Interviewer: The target is NADPH-dependent 7-cyano-7-deazaguanine reductase from a Bacillota bacterium: MRFDVDGPEAVKPEIIETFPYWYAGSDAVITITTDEFVSVCPWSGLPDFATLTIEYIPGEQCIELKSLKYYLYTWRNVGMFYEHIINKLLQDLVDACAPRWMRITGDFSVRGGLHTKAQVEYGEKPHEKEFRS

The starting antibody Fv, numbered sequentially along each chain, is: VH: QVQLVESGGGVVQPGRSLRLSCAASGFTFSSYAMHWVRQTPDRGLEWVAIIINSKNISFYADSVKGRFTISRDNYKNTLYLQMNSLRAEDTAVYFCARELDDEDGSIVLAYWGQGTLVTVSS VL: DIQMTQSPSTLSASVGDRVTITCRASQSIRSELAWYQQKPGKAPKLLIYKASNLQTGVPSRFSGSGSGTEFTLTISGLQPDDFVTYYCLQILKPKTFGQGTKVEIK

The two are predicted to dock like this:
């Protein structure tokens, strides 16, 4: 085991803060995009970069962006596979803000000649039912 | 005007402890993550620690983890660095620093104090 | 660790000159790079962040460029106060400064 690679316990979801959403009940989708996400490859210890896209319809709380920045920073030395990273990100953000719907898309850097996109979703987006004809 | 003033540096023997303070003014102290950075002529600038807002969540460079503790008192607008089990390689000028307040959430260090000298020698 | 190597270590120039300082990272840091100016006995002063964004209050003669592993700080038209030391910083992991470039009057 490499001593300079952390496990998932280094991630600190308690950093995430929220603020009251004035328009609860609105179907507005909030989109947060960052290309600064970093974790490490569990095999090599080299940085893994990703573009994350977080889309959500808030319940009663919105995600406070500065705290989200620090939460994402806690990942920088965490060695996890991409598939597990995206699931934990969703889990932590859903737990923090209780959205009506959330989708997280990770566009991970090329590794070994392969490019991985992963997407996870919580809840059901309201407009999808209206277009099922 | 953002102002940061460090104090508490001095000469200490290896294995001893020292506490640095950083008095902050000109901004809402509790709203910002705060950092310590140190500088030596031979190793240059080295980041030491961060404390995130008022939640007592902190991270450390590997070289100081387990020996140094960063803390803050938001009522006094003061940042602290408790340095235990000091070693010769901890000899440096210590700066406190505040992050940039920008729209893209950069974690770059924009505002620095004047520094305080810590010398660890027998 | 990500090693940051600045070049040159020392640069001789005259007032009015255009100079370029280079910083190389041992592995990609994308755009996670800042440039600092430091006068003797003073704290570093932020000039450029995210490789190319000019900090508020910094003169426009300073500019930054690059991404990945190669970054440059350019000073167009050196002024007397610019003959000091410059550092780059990567903020990816762990945070690492370059060794510095001293700009001296010729």
């Amino acid at each position: 085991m490499r001593f300079d690679v952390d496990g998932p316990e280094a991630v600190k979801p308690e950093i995430i803060e929220t603020f009251p959403y004035w328009y609860a009940g609105s179907d507005a989708v909030i989109t947060i995009t960052t290309d600064e996400f970093v974790s490490v490859c569990p095999w090599s210890g080299l940085p893994d970069f990703a573009t994350l896209t977080i889309e959500y319809i808030p319940g009663e709380q919105c995600i406070e962006l500065k705290s989200l920045k620090y939460y994402l920073y806690t990942w920088r030395n965490v060695g996890m596979f991409y598939e597990h990273i995206i699931n934990k990100l969703l889990q932590d953000l859903v737990d923090a803000c209780a959205p009506r719907w959330m989708r997280i898309t990770g566009d991970f850097s090329v590794r070994g000649g392969l490019h991985t996109k992963a997407q996870v979703e919580y809840g059901e987006k309201p407009h999808e039912k209206e277009f099922r004809s | 005007q953002v102002q940061l003033v460090e104090s508490g540096g001095g000469v200490v023997q290896p294995g001893r402890s020292l506490r640095l303070s950083c008095a902050a003014s000109g901004f809402t102290f509790s709203s910002y993550a705060m950092h310590w950075v140190r500088q030596t002529p031979d190793r240059g600038l080295e980041w030491v620690a961060i404390i995130i807002n008022s939640k007592n969540i902190s991270f450390y460079a590997d070289s100081v983890k387990g020996r140094f503790t960063i803390s803050r008192d938001n009522y006094k607008n003061t940042l602290y660095l408790q340095m235990n089990s000091l070693r010769a390689e901890d000899t440096a000028v210590y700066f406190c620093a505040r992050e940039l307040d920008d729209e893209d959430g950069s974690i770059v260090l924009a505002y620095w104090g004047q520094g305080t000298l810590v010398t660890v020698s027998s | 660790d990500i090693q940051m190597t600045q070049s040159p270590s020392t640069l001789s120039a005259s007032v009015g000159d255009r100079v370029t300082i280079t910083c190389r990272a041992s592995q990609s840091i994308r755009s996670e790079l800042a440039w600092y100016q430091q006068k003797p006995g003073k704290a570093p002063k932020l000039l450029i962040y995210k490789a190319s964004n000019l900090q508020t209050g910094v003169p426009s003669r300073f500019s930054g460029s690059g991404s990945g592993t190669e970054f440059t700080l350019t000073i167009s038209g050196l002024q007397p106060d610019d003959f000091v030391t410059y550092y780059c910083l990567q903020i990816l992991k762990p945070k690492t400064f370059g060794q510095g470039t001293k700009v001296e009057i010729k």

Designer: All structures and binding changes here are computed predictions, not measurements.

Interviewer: Summarise what VH G105V does to binding.

Designer: Predicted binding is greatly enhanced. The glycine in CDR-H3 only grazes target Lys69, whereas valine rests against target Glu36 and Leu72 and makes a backbone hydrogen bond to Glu36. Its branched side chain probably fills space that glycine leaves empty. VH Glu99 also gains a salt bridge to target Lys66. This becomes the best design so far.

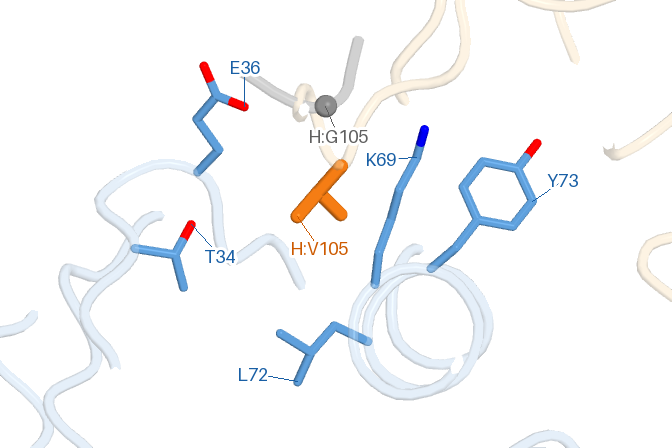
VH G105V near target Glu36 and Leu72, with the old binder laid onto the new pose, the old residue gray, the new orange and the target blue. The close-ups each come from a single predicted structure, whose polar contacts are dashed; the text counts only contacts that most of the models share.

Interviewer: What happens to affinity when VH S106A is added?

Designer: Predicted affinity falls. Serine brushes target Arg76, and alanine brushes Lys69 and Tyr70. The cost seems indirect: VH Val105 loses its hold on target Glu36, and VH Glu99 its salt bridge to target Lys69. The variant is set aside.

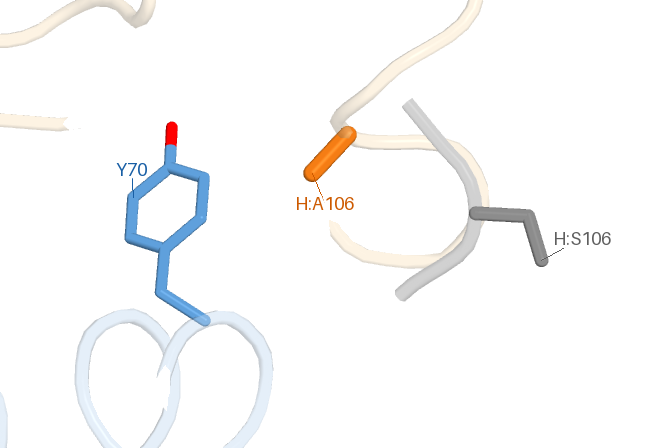
VH S106A near target Tyr70, with the old binder laid onto the new pose.

Interviewer: Are VH S31N, N53G and D104G together predicted to strengthen or weaken binding?

Designer: They are predicted to strengthen it. VH Asp104 sits near target Glu36, so glycine may relieve charge repulsion, and its backbone bonds to target Lys69. In CDR-H1, VH Asn31 keeps a backbone bond to target Lys66 and adds one to Tyr70, which VH Gly53 only skims. VL Glu32 gains a salt bridge to target Arg76. No edit can be credited alone, and all three carry forward.

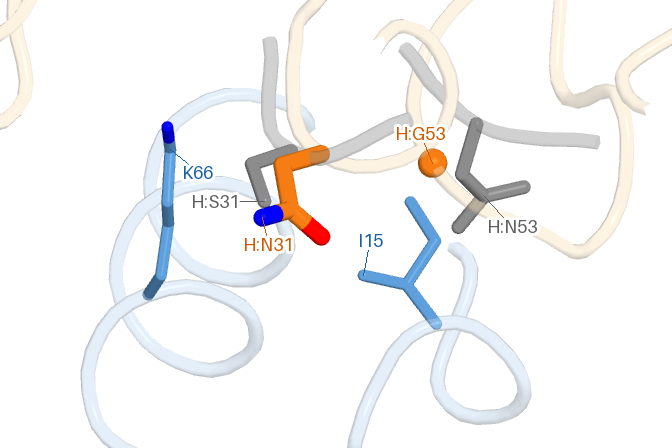
VH S31N and N53G with target Ile15 and Lys66.

Interviewer: Sum up the effect of VH Y32H, S54K and S106A with VL K95Y.

Designer: Modelled binding is enhanced. In CDR-H2, VH Lys54 turns serine's hydrogen bond with target Glu17 into a salt bridge. In CDR-L3, VL Tyr95 hydrogen-bonds to target Tyr73, where lysine has no lasting contact. VH His32 stays peripheral, and VH Ala106 gives up bonds to target Glu36 and Arg76, so it may just be a passenger. All four join the best design so far.

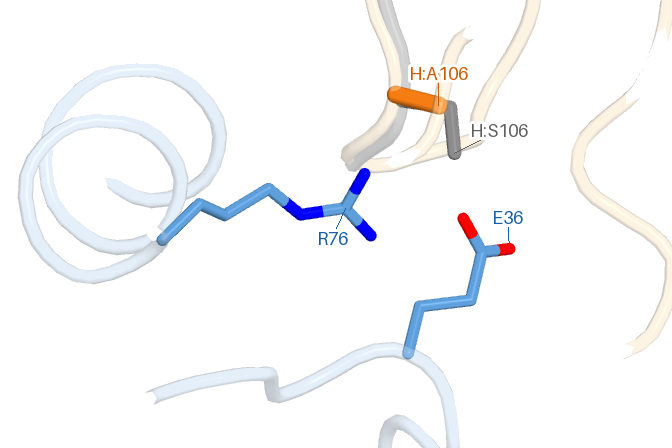
VH S106A with target Glu36 and Arg76.

Interviewer: How does affinity respond to VH I57V?

Designer: Computed affinity holds steady. The shorter CDR-H2 side chain loses target Glu14 but still meets Lys12 and Ile15, suggesting the extra reach matters little. Isoleucine stays.

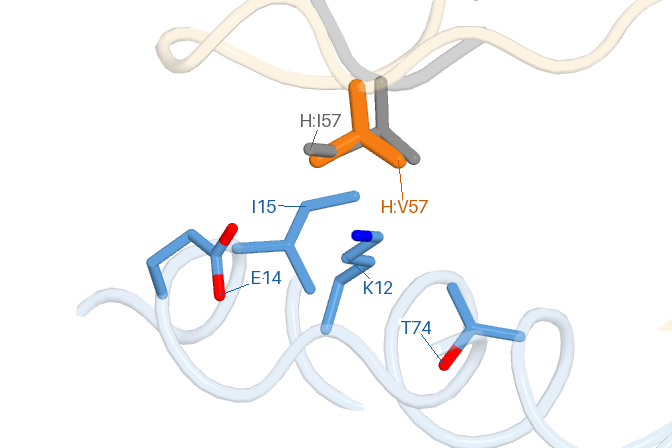
VH I57V with target Lys12, Glu14 and Ile15.

Interviewer: Should VH F59W strengthen or weaken binding?

Designer: Neither; predicted binding stays about the same. Both aromatic side chains lie against target Tyr73 and Thr74, so the larger ring apparently adds little on this helix. Phenylalanine is kept.

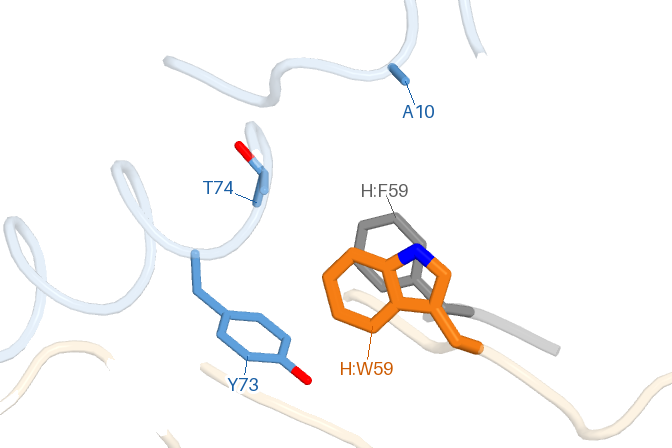
VH F59W with target Tyr73 and Thr74.

Interviewer: What is the consequence of VH V105D with VL Q27I and L92Y?

Designer: Predicted binding is reduced. VH Asp105 gains a salt bridge to target Lys69 but abandons valine's packing against Glu36, Leu72, Tyr73 and Arg76. VL Ile27 loses target Leu46 and Pro47, while VL Tyr92 keeps target Val38 but loses Pro47 and Phe49. The new charge pair seems a poor trade for that packing, and none is kept.

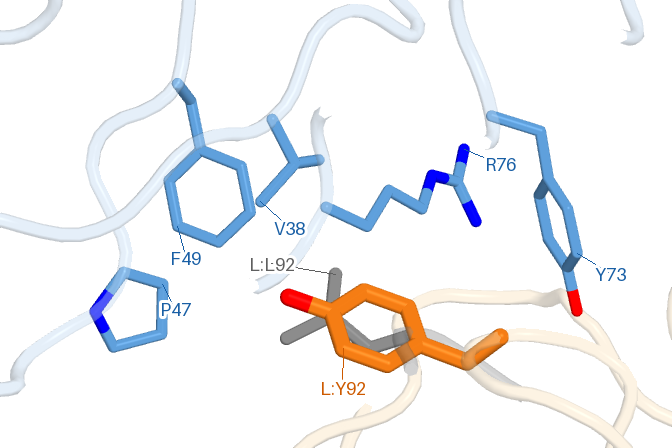
VL L92Y with target Val38, Pro47 and Phe49.

Interviewer: What happens to affinity with VH G104S?

Designer: It is expected to hold steady. Serine preserves the backbone bond to target Lys69 and adds a hydrogen bond to Glu36, perhaps merely replacing one with water. Glycine remains.

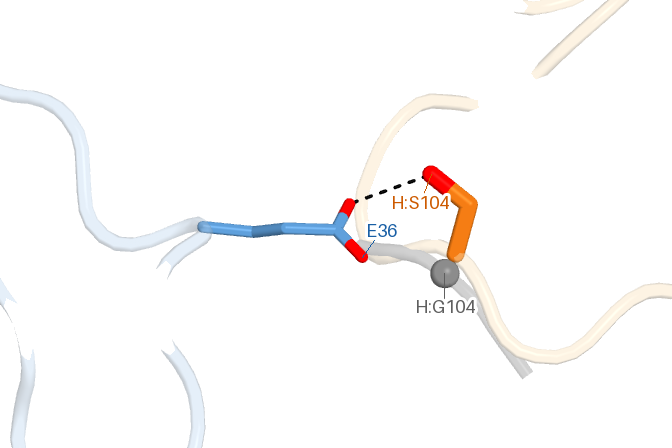
VH G104S with target Glu36.

Interviewer: Do VH F59H, E99W and G104E with VL L92I strengthen or weaken binding?

Designer: They are predicted to weaken it greatly. VH Trp99 lies against target Tyr70 and Tyr73 but lacks glutamate's salt bridge to Lys66 and hydrogen bond to Tyr70. VH His59 and Glu104 both lose stable contact with the target. VL Ile92 reproduces leucine's contacts, so the VH edits look likelier causes, though none is isolated. The variant is dropped.

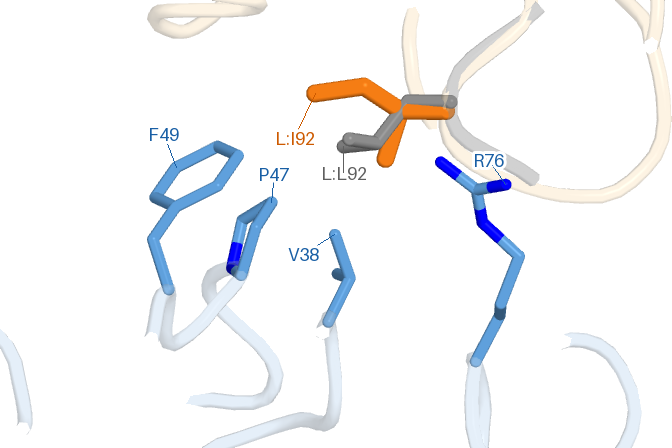
VL L92I with target Val38, Pro47, Phe49 and Arg76.

Interviewer: Summarise the effect of VH D102T.

Designer: Computed binding is essentially unaltered. This CDR-H3 position goes from grazing target Lys69 to a backbone hydrogen bond with it, while VH Ile50 slips off target Tyr73. The changes may offset each other, and aspartate stays.

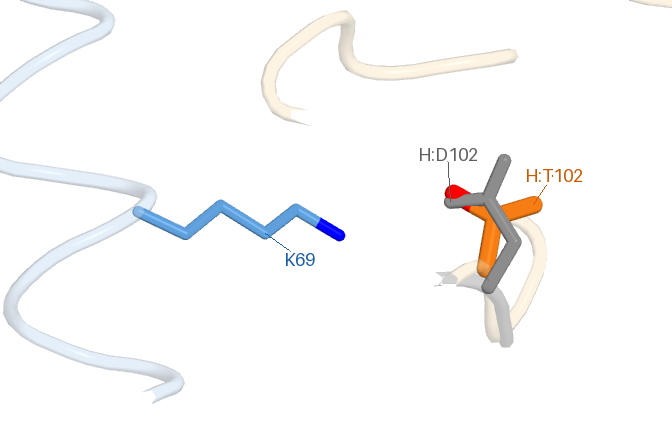
VH D102T with target Lys69.

Interviewer: Where does affinity go with VH H32Y, V105L and I107L plus VL I91L?

Designer: Predicted affinity stays level. VH Leu105 still holds target Glu36 and Leu72, exchanging Tyr73 and Arg76 for Lys69. VH Leu107 still covers target Tyr70 and Tyr73, VL Leu91 keeps the backbone bond to target Arg76, and VH Tyr32 remains marginal. Similar aliphatic side chains seem to do similar work here. None is adopted.

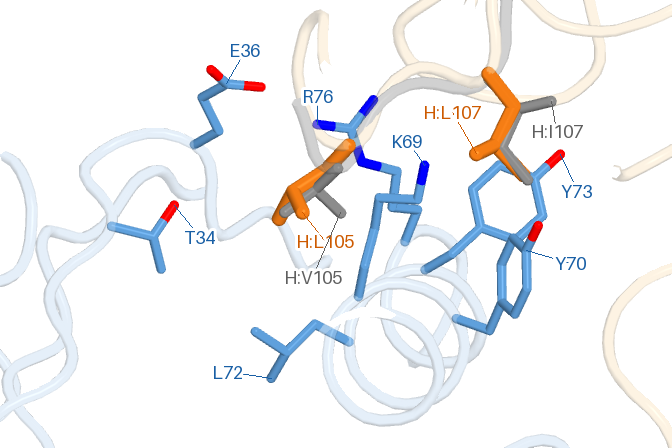
VH V105L and I107L with target Glu36, Lys69, Tyr70, Leu72 and Tyr73.

Interviewer: Would VH S30R and I57V with VL K93Q strengthen or weaken binding?

Designer: Neither; modelled binding is about the same. VH Arg30, like serine, finds no stable partner, and VH Val57 again lets go of target Glu14. VL Gln93 swaps lysine's contacts with target Asn77 for a hydrogen bond to the Arg76 backbone, possibly an even exchange. The best design so far stands.

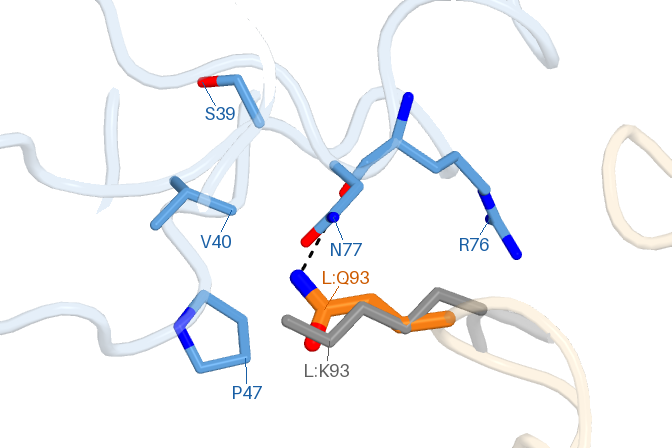
VL K93Q with target Arg76 and Asn77.

Interviewer: Sum up VH I107L with VL I91L and K93Q.

Designer: Predicted binding is reduced. VH Leu107 keeps target Tyr70 and Tyr73, but VL Leu91 loses its backbone bond to target Arg76, and VL Gln93 again leaves target Asn77. VH Val105 also disengages from target Glu36. Each edit appears in an earlier neutral variant, so tolerance seems to depend on the accompanying edits. These are left out.

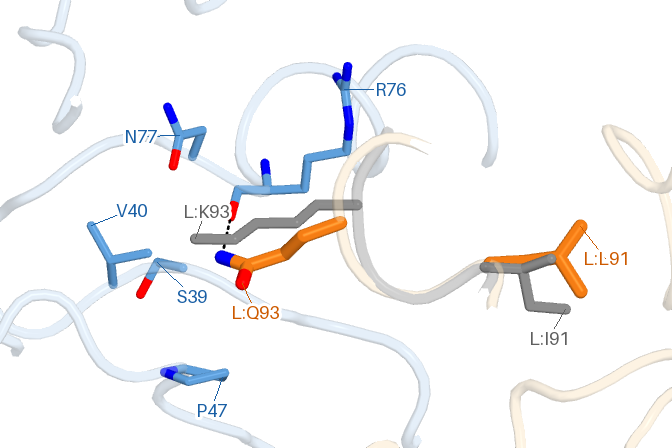
VL K93Q and I91L with target Pro47, Arg76 and Asn77.

Interviewer: What happens to affinity with VH I50F and K55R plus VL K93R?

Designer: Computed affinity falls sharply. The edited residues' contacts don't explain it: VH Phe50 still meets target Tyr73, VH Arg55 gains a bond to the target Glu14 backbone, and VL Arg93 retains target Asn77. Elsewhere VH Val105 loses target Glu36, so the added bulk may shift the fit. Nothing carries forward.

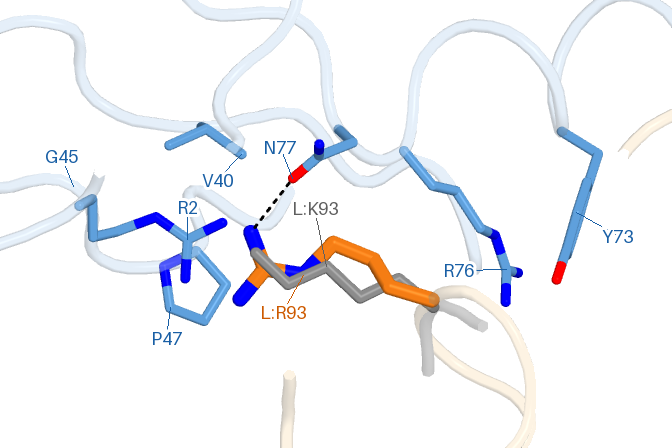
VL K93R with target Tyr73, Arg76 and Asn77.

Interviewer: Are VH N31W, G53L and F59L with VL E32N expected to strengthen or weaken binding?

Designer: They are expected to weaken it. VH Trp31 keeps the backbone bond to target Lys66. VH Leu53 settles against target Tyr70, but VH Ala33 loses that residue. VH Leu59 scarcely reaches target Tyr73, and VL Asn32 forfeits the salt bridge to target Arg76, despite removing a like charge near Glu36. The losses plausibly outweigh the gains, and the variant is discarded.

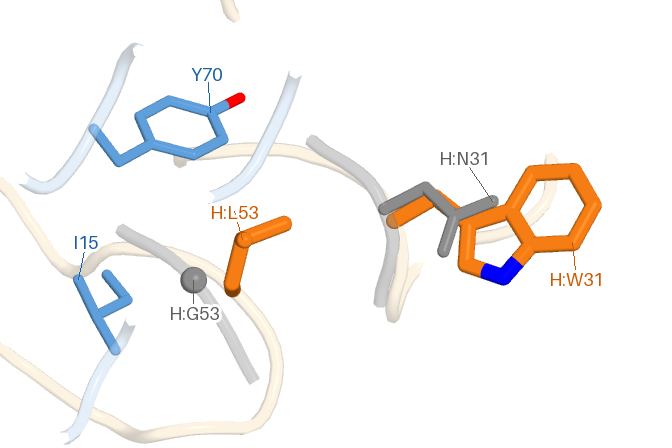
VH N31W and G53L with target Ile15 and Tyr70.

Interviewer: Summarise the consequence of VH K55M, G104R and V105F.

Designer: Modelled binding is greatly reduced. VH Met55 leans on target Glu14, and VH Arg104 keeps the backbone bond to target Lys69. VH Phe105, however, loses valine's packing and its bond to target Glu36, perhaps because the ring is too large. VL Lys93 also leaves target Asn77. None is retained.

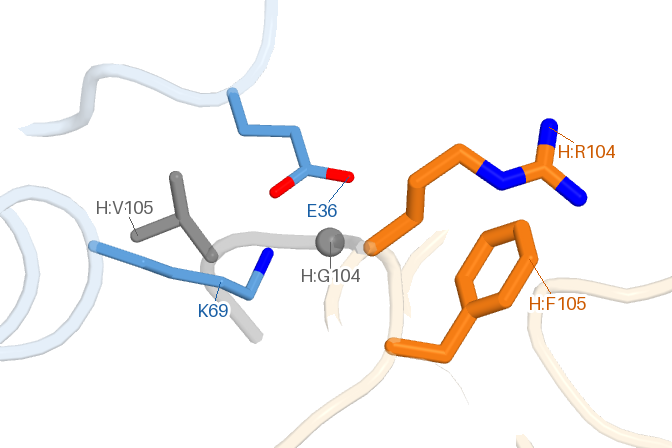
VH V105F and G104R near target Glu36 and Lys69, with the old binder laid onto the new pose.

Interviewer: How does affinity respond to VH V105Y with VL R30L and L92V?

Designer: Predicted affinity falls. VH Tyr105, like phenylalanine, only skims target Glu36 and Lys69. VL Leu30 keeps target Phe49 but cannot make arginine's bond to the Asp35 backbone. The shorter VL Val92 loses target Val38 and the backbone bond to Arg76. Any of these could contribute, and the variant is set aside.

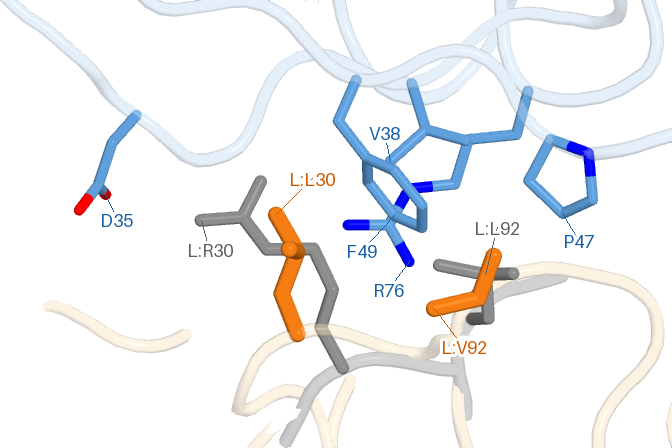
VL L92V and R30L with target Asp35, Val38, Pro47, Phe49 and Arg76.

Interviewer: Which design is best overall?

Designer: The one carrying VH S31N, Y32H, N53G, S54K, D104G, G105V and S106A with VL K95Y. It is predicted to bind far better than the start, with a confidently modelled interface: VH: QVQLVESGGGVVQPGRSLRLSCAASGFTFSNHAMHWVRQTPDRGLEWVAIIIGKKNISFYADSVKGRFTISRDNYKNTLYLQMNSLRAEDTAVYFCARELDDEGVAIVLAYWGQGTLVTVSS VL: DIQMTQSPSTLSASVGDRVTITCRASQSIRSELAWYQQKPGKAPKLLIYKASNLQTGVPSRFSGSGSGTEFTLTISGLQPDDFVTYYCLQILKPYTFGQGTKVEIK

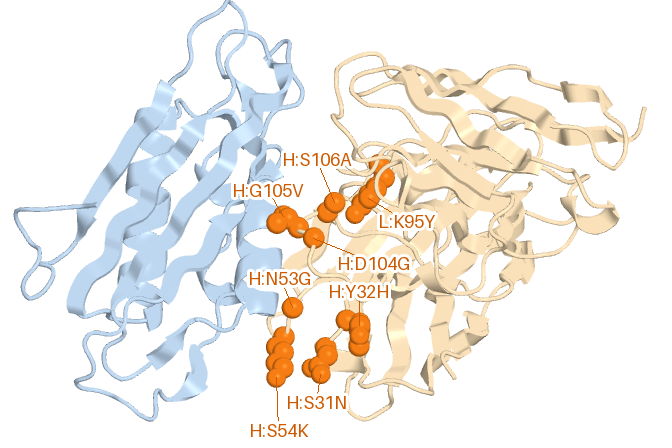
The final complex, with the target pale blue, the binder pale orange and side chains that differ from the start as orange spheres.

Interviewer: What does this target want from a binder?

Designer: Most clearly, the predictions favor a branched aliphatic residue at VH 105, valine or possibly leucine, lying against target Glu36 and Leu72. Every variant that loses its backbone bond to Glu36 fares worse. Beside it, they favor a small uncharged residue at VH 104.

Along the target helix from Lys66 to Thr74, the favored design uses VH Glu99 for charge pairing and hydrogen bonding, an aromatic ring at VH 59, and aliphatic side chains at VH 33, 50, 52 and 107. VH Lys54 pairs with target Glu17, VL Glu32 with target Arg76, and VL Tyr95 bonds to target Tyr73. VL Leu92 covers the target's hydrophobic patch of Val38, Pro47 and Phe49.

The predictions lean against aspartate or aromatics at VH 105, charge at VH 104, tryptophan at VH 99, histidine or leucine at VH 59, and tyrosine or valine at VL 92. Those warnings come from combined edits, so each remains an inference.